# A nanobody against a Bacillota helix-turn-helix protein

On this helix-turn-helix domain-containing protein from Bacillota, the binding site posed a mixed chemical problem. Exposed leucines and a glycine-containing turn lay among serines and charged residues, so a nanobody had to cover nonpolar surface without leaving buried polar groups unpaired. All structures and binding effects here came from model predictions, and experiments might show something different.

Target sequence: MLTPFGKFCRKLRIDRNEILKDMASKLGVTVSYLSAVEHGKRPIPNEWEISIPLLYQFDDIQRWELKESVIETENLIAFNLNETGENNQVLLKALARKSEDISEEQLKKVFDILK

Starting nanobody (VHH): QLQLVESGGGLVQAGGSLRLSCTASGSTYWMGWFRQGPGKEREFVASILVDDGSTYYVDSVKGRFTISRDNAKNTLYLQMNSLKSEDTAVYYCAAVAGPFSPGKYHWGKGTRVTVSS

The two are predicted to dock like this:
Amino acid sequence: MLTPFGKFCRKLRIDRNEILKDMASKLGVTVSYLSAVEHGKRPIPNEWEISIPLLYQFDDIQRWELKESVIETENLIAFNLNETGENNQVLLKALARKSEDISEEQLKKVFDILK
Amino acid sequence: QLQLVESGGGLVQAGGSLRLSCTASGSTYWMGWFRQGPGKEREFVASILVDDGSTYYVDSVKGRFTISRDNAKNTLYLQMNSLKSEDTAVYYCAAVAGPFSPGKYHWGKGTRVTVSS
Repeated sequence: MLTPFGKFCRKLRIDRNEILKDMASKLGVTVSYLSAVEHGKRPIPNEWEISIPLLYQFDDIQRWELKESVIETENLIAFNLNETGENNQVLLKALARKSEDISEEQLKKVFDILK
Repeated sequence: QLQLVESGGGLVQAGGSLRLSCTASGSTYWMGWFRQGPGKEREFVASILVDDGSTYYVDSVKGRFTISRDNAKNTLYLQMNSLKSEDTAVYYCAAVAGPFSPGKYHWGKGTRVTVSS
């Protein structure tokens, strides 16, 4: 089932006459990676709130809609993890996103420790 | 921090060609070109995924621009043919260093392209 963020991305692609591969290519990920994020199987990368608006030239309303879809998705994932105990990596990424100024280098170190 | 240095900009007449280059100081996972025209916001132009060489272009440049990469030199290229006045912009190289923060762009300082009519 698509997350709120996944639904936002699908609507965006429909509005811009794109397929999943087009968006994945712009974001620098595989189709499988983007699909996994949209279905909540991977955390939403921190920088996508900056890069997606840039790639698609968002106005302020679209930036707000993106942010709300991300917040709603992360809240839904946190709720499901509390009930099922699934996927500590998704929860850790969401928490790290809210801790400002985490670099890619620091994120890599955290992921390496958790492996 | 990953550093990107662009070159190859200049003045060219409409219908002409330019080749832009961007050399990265470290490992890259994704590289791309953006541009910012006079009085406009920065916009995406083209990208290449380092692992498999997959490319993507916005419609306005398809068939005219070619993105490519020399892996040994860690250098990104943009071959721009059939240039139009609408292509006048500062062209920025962008890169993502690794797979853990996709979409976290590192930026070059830009190279100016002016297409005269």

Residue numbers run sequentially along each chain and do not follow an antibody scheme.

In the starting model, binder W30, S47, L49 and Y56 met the target's D22–G28 stretch, where a helix ended in a turn. Binder F34, F44, K104, Y105 and W107 lay along another target helix, E47–L55. Each mutant was made from, and compared with, the working design, meaning the best design up to that point.

## CDR3 and CDR1

The CDR3 edit K104N reduced predicted binding. The lysine had rested against target E47, whereas the asparagine mutant could not be placed on the target with confidence. Asparagine is shorter and neutral, so it may have lacked both the reach and the charge to engage the glutamate.

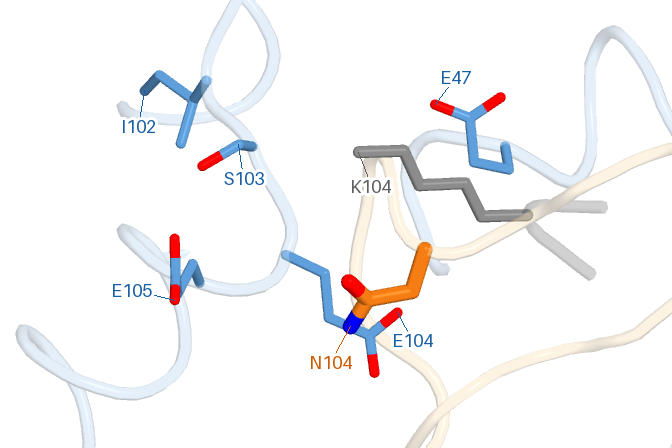
K104N laid onto the earlier pose, with the old side chain gray, the new one orange, and target E47 and I102–E105 blue. In every panel, a dashed line is a polar contact in that particular model; the discussion ignores those that don't recur across predictions.

A97H, also in CDR3, was inferior by the score. The alanine had no lasting target contact, and histidine left the binding orientation uncertain. No lost contact explained this, although a bulky ring might have disturbed the loop's shape.

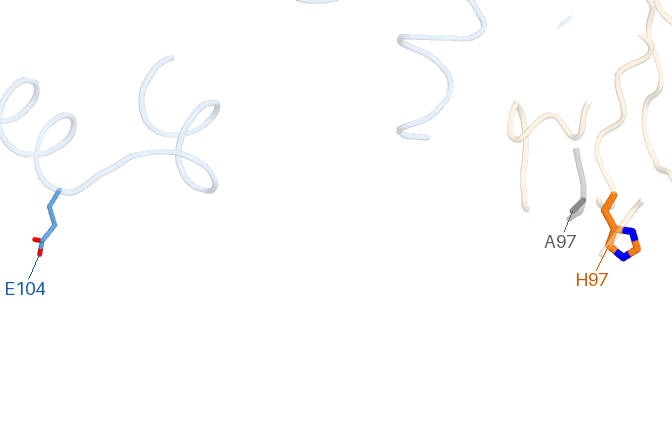
A97H, shown with target E104.

For W30F, at the end of CDR1, the predicted effect was strongly negative. The tryptophan had hydrogen-bonded to the backbone of target S25 and lain against G28, but the mutant had no reliable placement. Phenylalanine is smaller and lacks the indole NH, which suggested that aromatic character alone was not enough here.

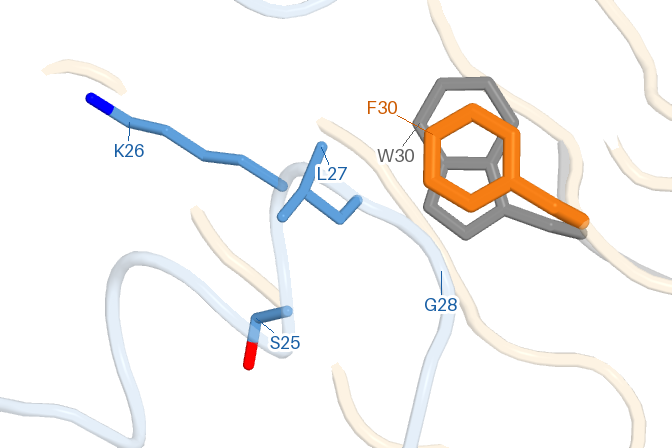
W30F overlaid on the earlier pose, beside target S25–G28.

## Around target S25

With L49F in CDR2, the nanobody was predicted to bind far better. Leucine had touched only target G28, while phenylalanine spread across S25, G28 and V29. Elsewhere, the backbone of binder G103 gained a hydrogen bond to target S51. Glycine leaves the main chain of a turn exposed, and a flat ring probably covered that surface more fully than a branched chain. This mutant became the working design.

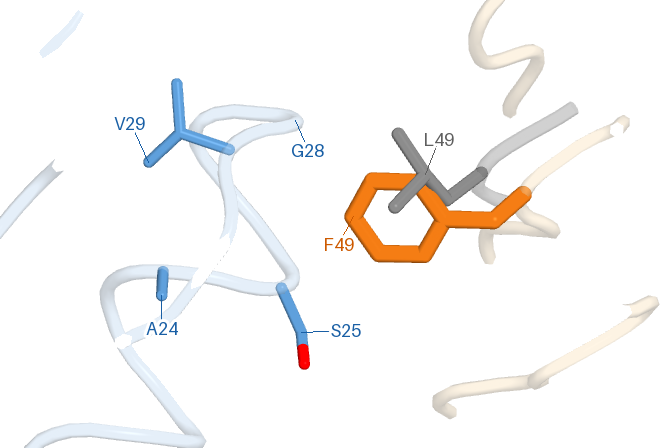
L49F with target A24, S25, G28 and V29.

Predicted binding was greatly reduced by Y56R, just past CDR2. The tyrosine had made a hydrogen bond to target D22 and stretched along D22, S25 and K26. With arginine, no dependable complex emerged. Arginine could in principle pair with D22, but it removed the ring and may have been repelled by K26.

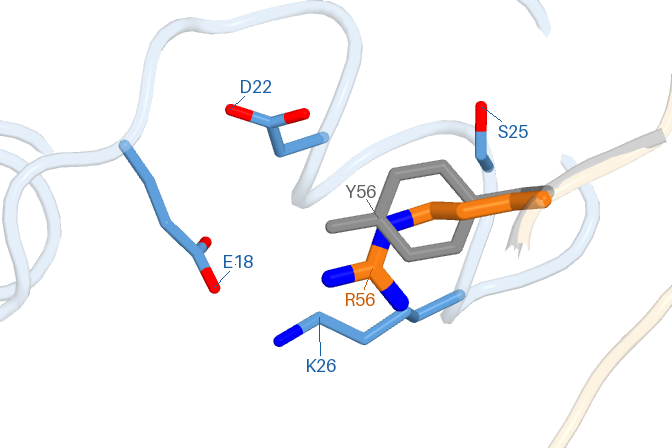
Y56R set on the earlier pose, with target E18, D22, S25 and K26.

S47F, on the strand leading into CDR2, was far inferior by the score. In the working design the serine only grazed target S25, and the mutant's position on the target was unresolved. A light contact need not mean spare room: a ring here may have crowded the target helix or the binder's own aromatic residues.

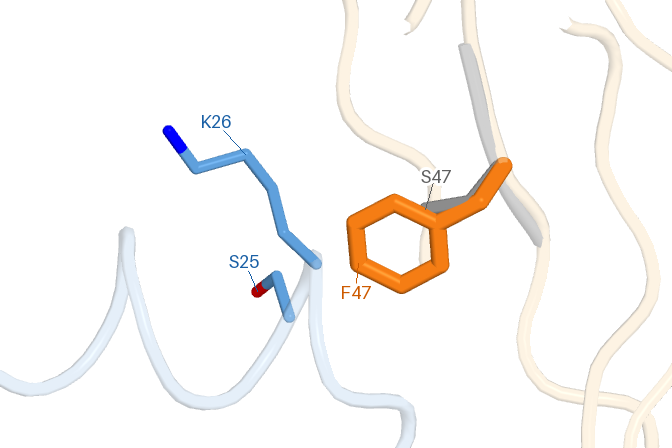
S47F superimposed on the earlier pose, next to target S25 and K26.

The F49A mutant was predicted to bind far worse. Cutting the side chain back to a methyl group removed the ring that had covered target S25, G28 and V29, and the model no longer settled on a binding mode. This fitted the idea that the turn needed broad coverage.

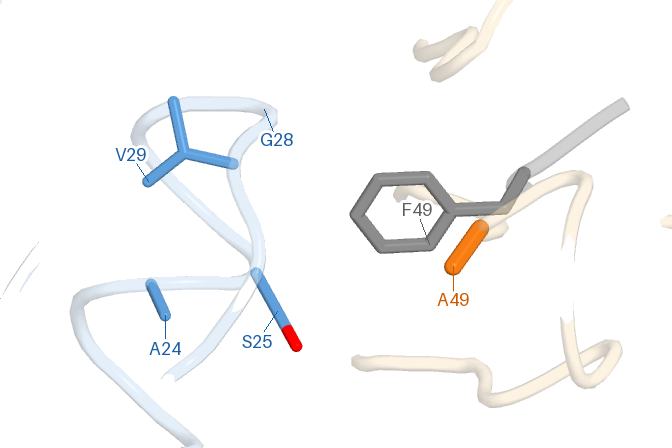
F49A with target A24, S25, G28 and V29.

## CDR3 along the target's E47–L55 helix

K104Y had a negative predicted effect. The tyrosine lay against target E47, as the lysine had, so keeping that contact did not suffice. As with asparagine, the likely loss was a positive charge near the carboxylate.

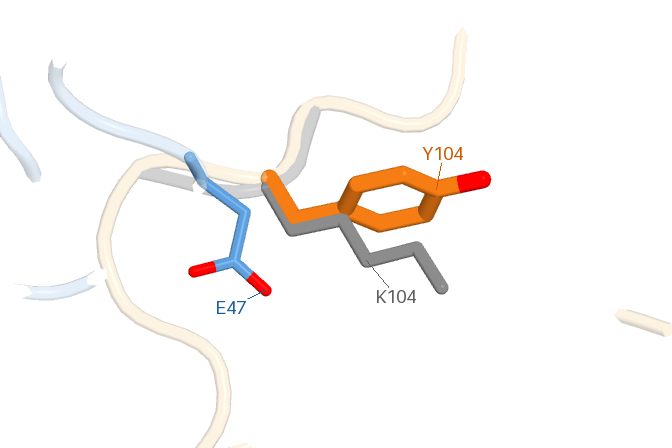
K104Y beside target E47.

At the neighbouring binder position, Y105F sharply reduced predicted binding. Tyrosine had hydrogen-bonded to the backbone of target K26 while touching S51 and L54, bridging the two helices. Phenylalanine contacted L54 and L55 instead. The side chains differ only by a hydroxyl, so that polar anchor appeared to matter more than added contact with leucine.

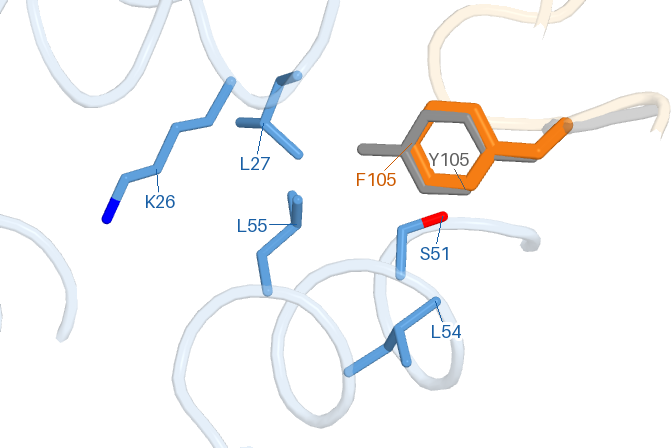
Y105F among target K26, L27, S51, L54 and L55.

By the score, G103M was far inferior. The glycine's backbone had formed hydrogen bonds with target S51 and with the backbone of target L27, whereas the methionine mutant could not be docked convincingly. Such a close main-chain approach probably left little space for a side chain.

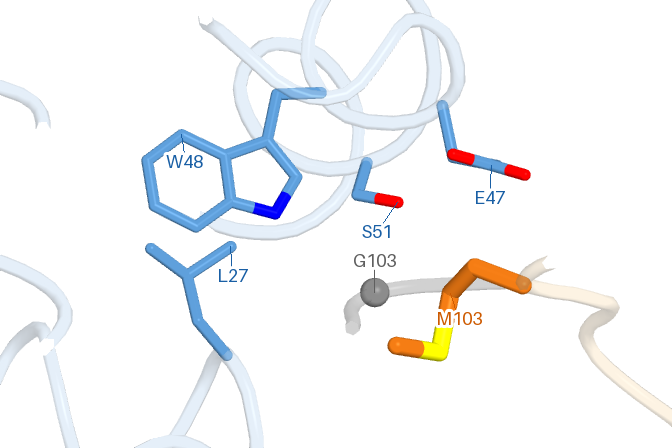
G103M laid onto the earlier pose, with target L27, E47, W48 and S51.

## CDR2 and its flank

F49K was predicted to bind much worse than the working design. The ring's contacts with target S25, G28 and V29 gave way to an uncertain complex. Lysine has a long aliphatic stem, but it is flexible, and its charge probably found no good partner on this uncharged turn.

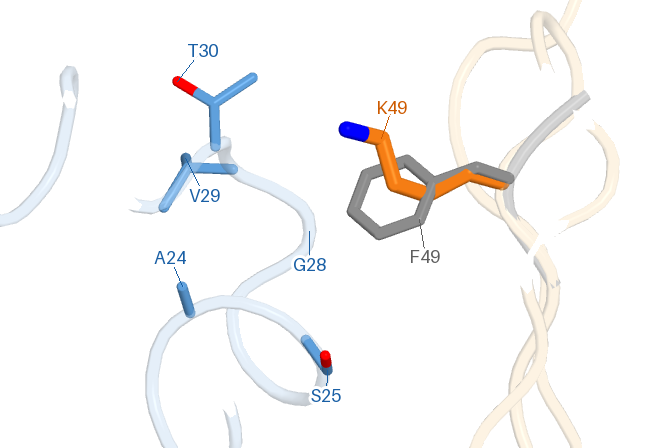
F49K overlaid on the earlier pose, near target A24, S25 and G28–T30.

The predicted effect of Y56K was strongly negative. Tyrosine had engaged target D22, S25 and K26, and the lysine mutant had no trustworthy placement. Together with the arginine result, this suggested that a positive charge near D22 could not replace a ring with a hydrogen-bonding hydroxyl.

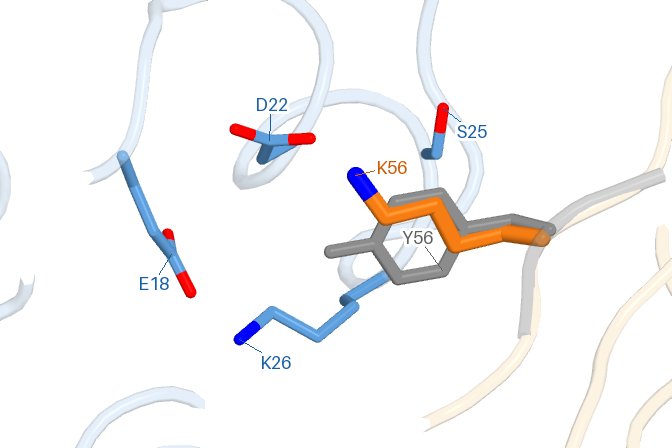
Y56K set on the earlier pose, with target E18, D22, S25 and K26.

With F49I, predicted binding was greatly reduced. Isoleucine held no consistent target contact where phenylalanine had spanned S25, G28 and V29. Since leucine had also fared much worse than phenylalanine, the ring's shape and reach seemed to count for more than hydrophobicity alone.

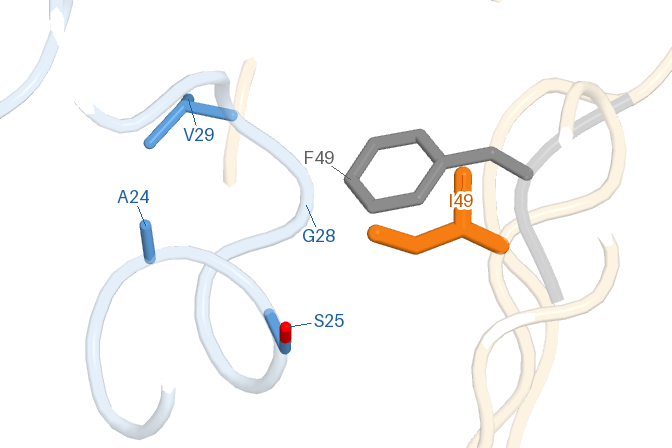
F49I with target A24, S25, G28 and V29.

## The middle of CDR3

P99Y proved far inferior by the score. The proline had just brushed target Y33, and the larger tyrosine found no stable partner on the target. Losing so faint a contact hardly explained the size of the effect.

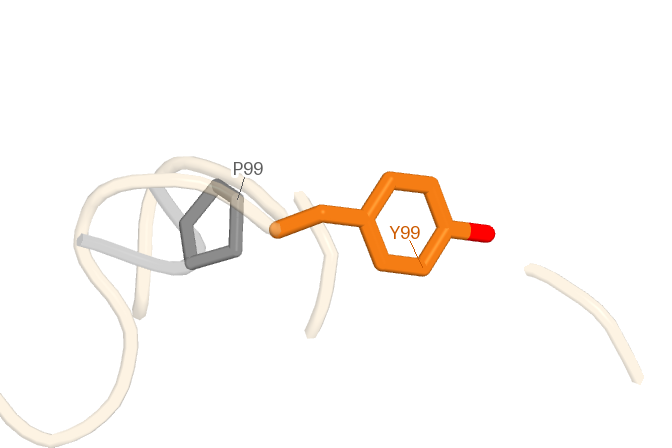
P99Y, with no target residue close enough to be drawn.

At the same position, P99D improved predicted binding. Aspartate also gave up the faint contact with target Y33 and formed no persistent new one, so direct contacts did not explain the gain. A small charged residue may have suited the loop's shape or solvent exposure better than proline or tyrosine. The working design now carried L49F+P99D.

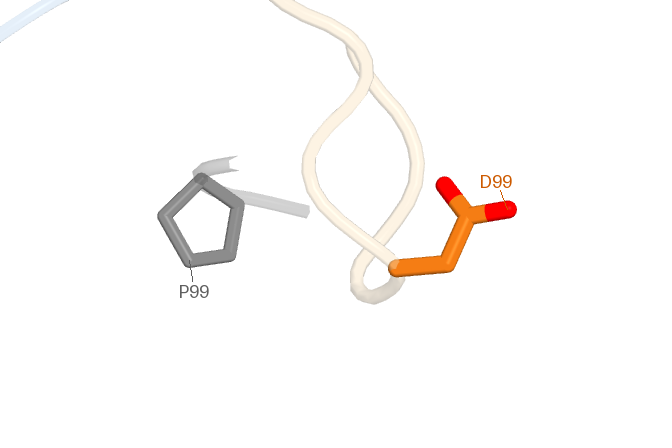
P99D with the old binder laid onto the new pose and no target residue near enough to be drawn.

On that background, K104S was predicted to bind far worse. The lysine had still rested on target E47, and with serine the complex was poorly defined. Asparagine, tyrosine and serine differ widely in size but all lack a positive charge, which pointed to an electrostatic role for the lysine.

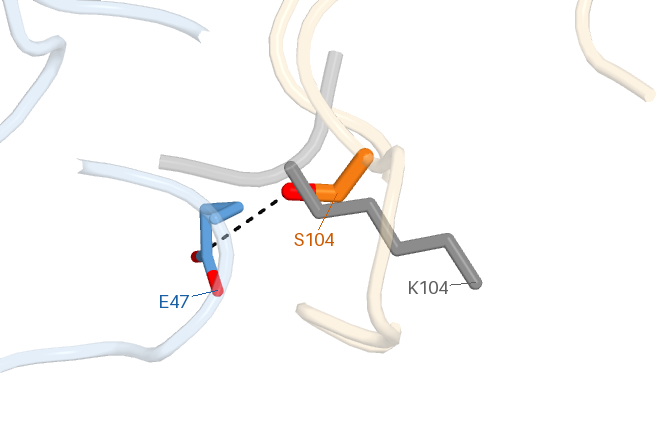
K104S beside target E47.

G103E had a large negative predicted effect. The glycine's backbone had been hydrogen-bonded to target S51, while the mutant found no convincing orientation. Glutamate may have been repelled by target E47, but neutral methionine had also fared badly, so crowding or a need for glycine's backbone flexibility was the simpler inference.

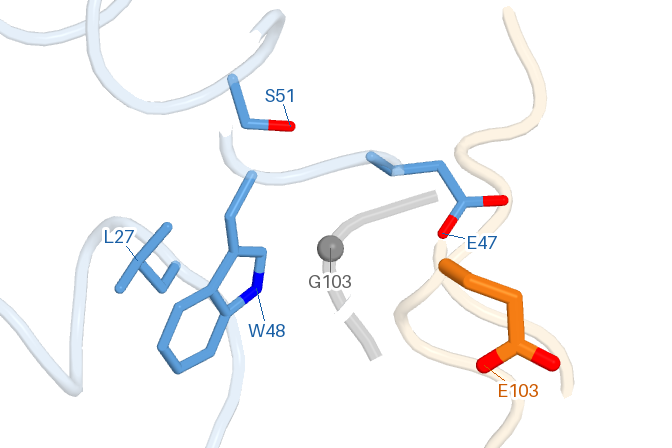
G103E superimposed on the earlier pose, with target L27, E47, W48 and S51.

## The interface as a whole

The best design overall was L49F+P99D. It was predicted to bind far better than the starting nanobody, and its interface was modelled with moderate confidence. Binder F100, which had initially touched target K108 and F111, now lay against target V29 and Y33, a shift that could not be assigned to either edit alone.

Final sequence: QLQLVESGGGLVQAGGSLRLSCTASGSTYWMGWFRQGPGKEREFVASIFVDDGSTYYVDSVKGRFTISRDNAKNTLYLQMNSLKSEDTAVYYCAAVAGDFSPGKYHWGKGTRVTVSS

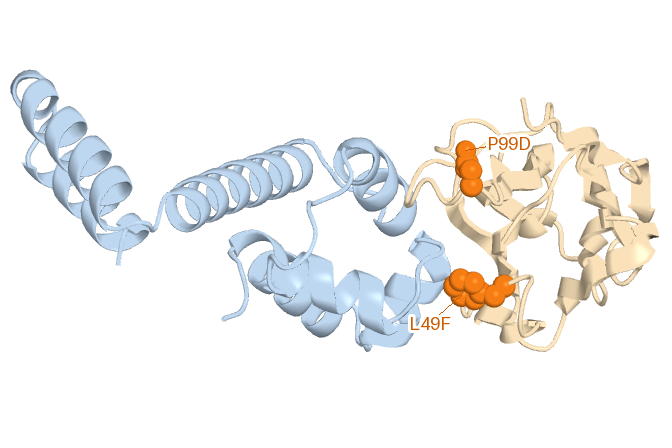
The whole final complex, with the target pale blue, the binder pale orange, and the side chains changed by L49F+P99D as orange spheres.

Over the target's D22–V29 helix and turn, the predictions favored specific aromatic residues. These were phenylalanine at binder position 49 to cover the turn, tryptophan at 30 to bond to the backbone of S25, and tyrosine at 56 to lie along D22, S25 and K26. Beside them, a small serine was preferred to a bulky ring at binder position 47.

Along the target's E47–L55 helix, they favored glycine at binder position 103 for a close backbone approach to S51, lysine at 104 beside E47, and tyrosine at 105, whose hydroxyl reached across to the backbone of K26. Binder F34, F44 and W107 covered the target's L54/L55 patch, although none of them was varied. Away from direct contact, aspartate was preferred at binder position 99, and alanine over histidine at 97.

The predictions disfavored added bulk at binder positions 47, 97 and 103, tyrosine at 99, positive charge at 49 or 56, and loss of charge at 104. They also disfavored phenylalanine at 30 or 105, where a seemingly conservative edit removed a hydrogen bond to the target's backbone.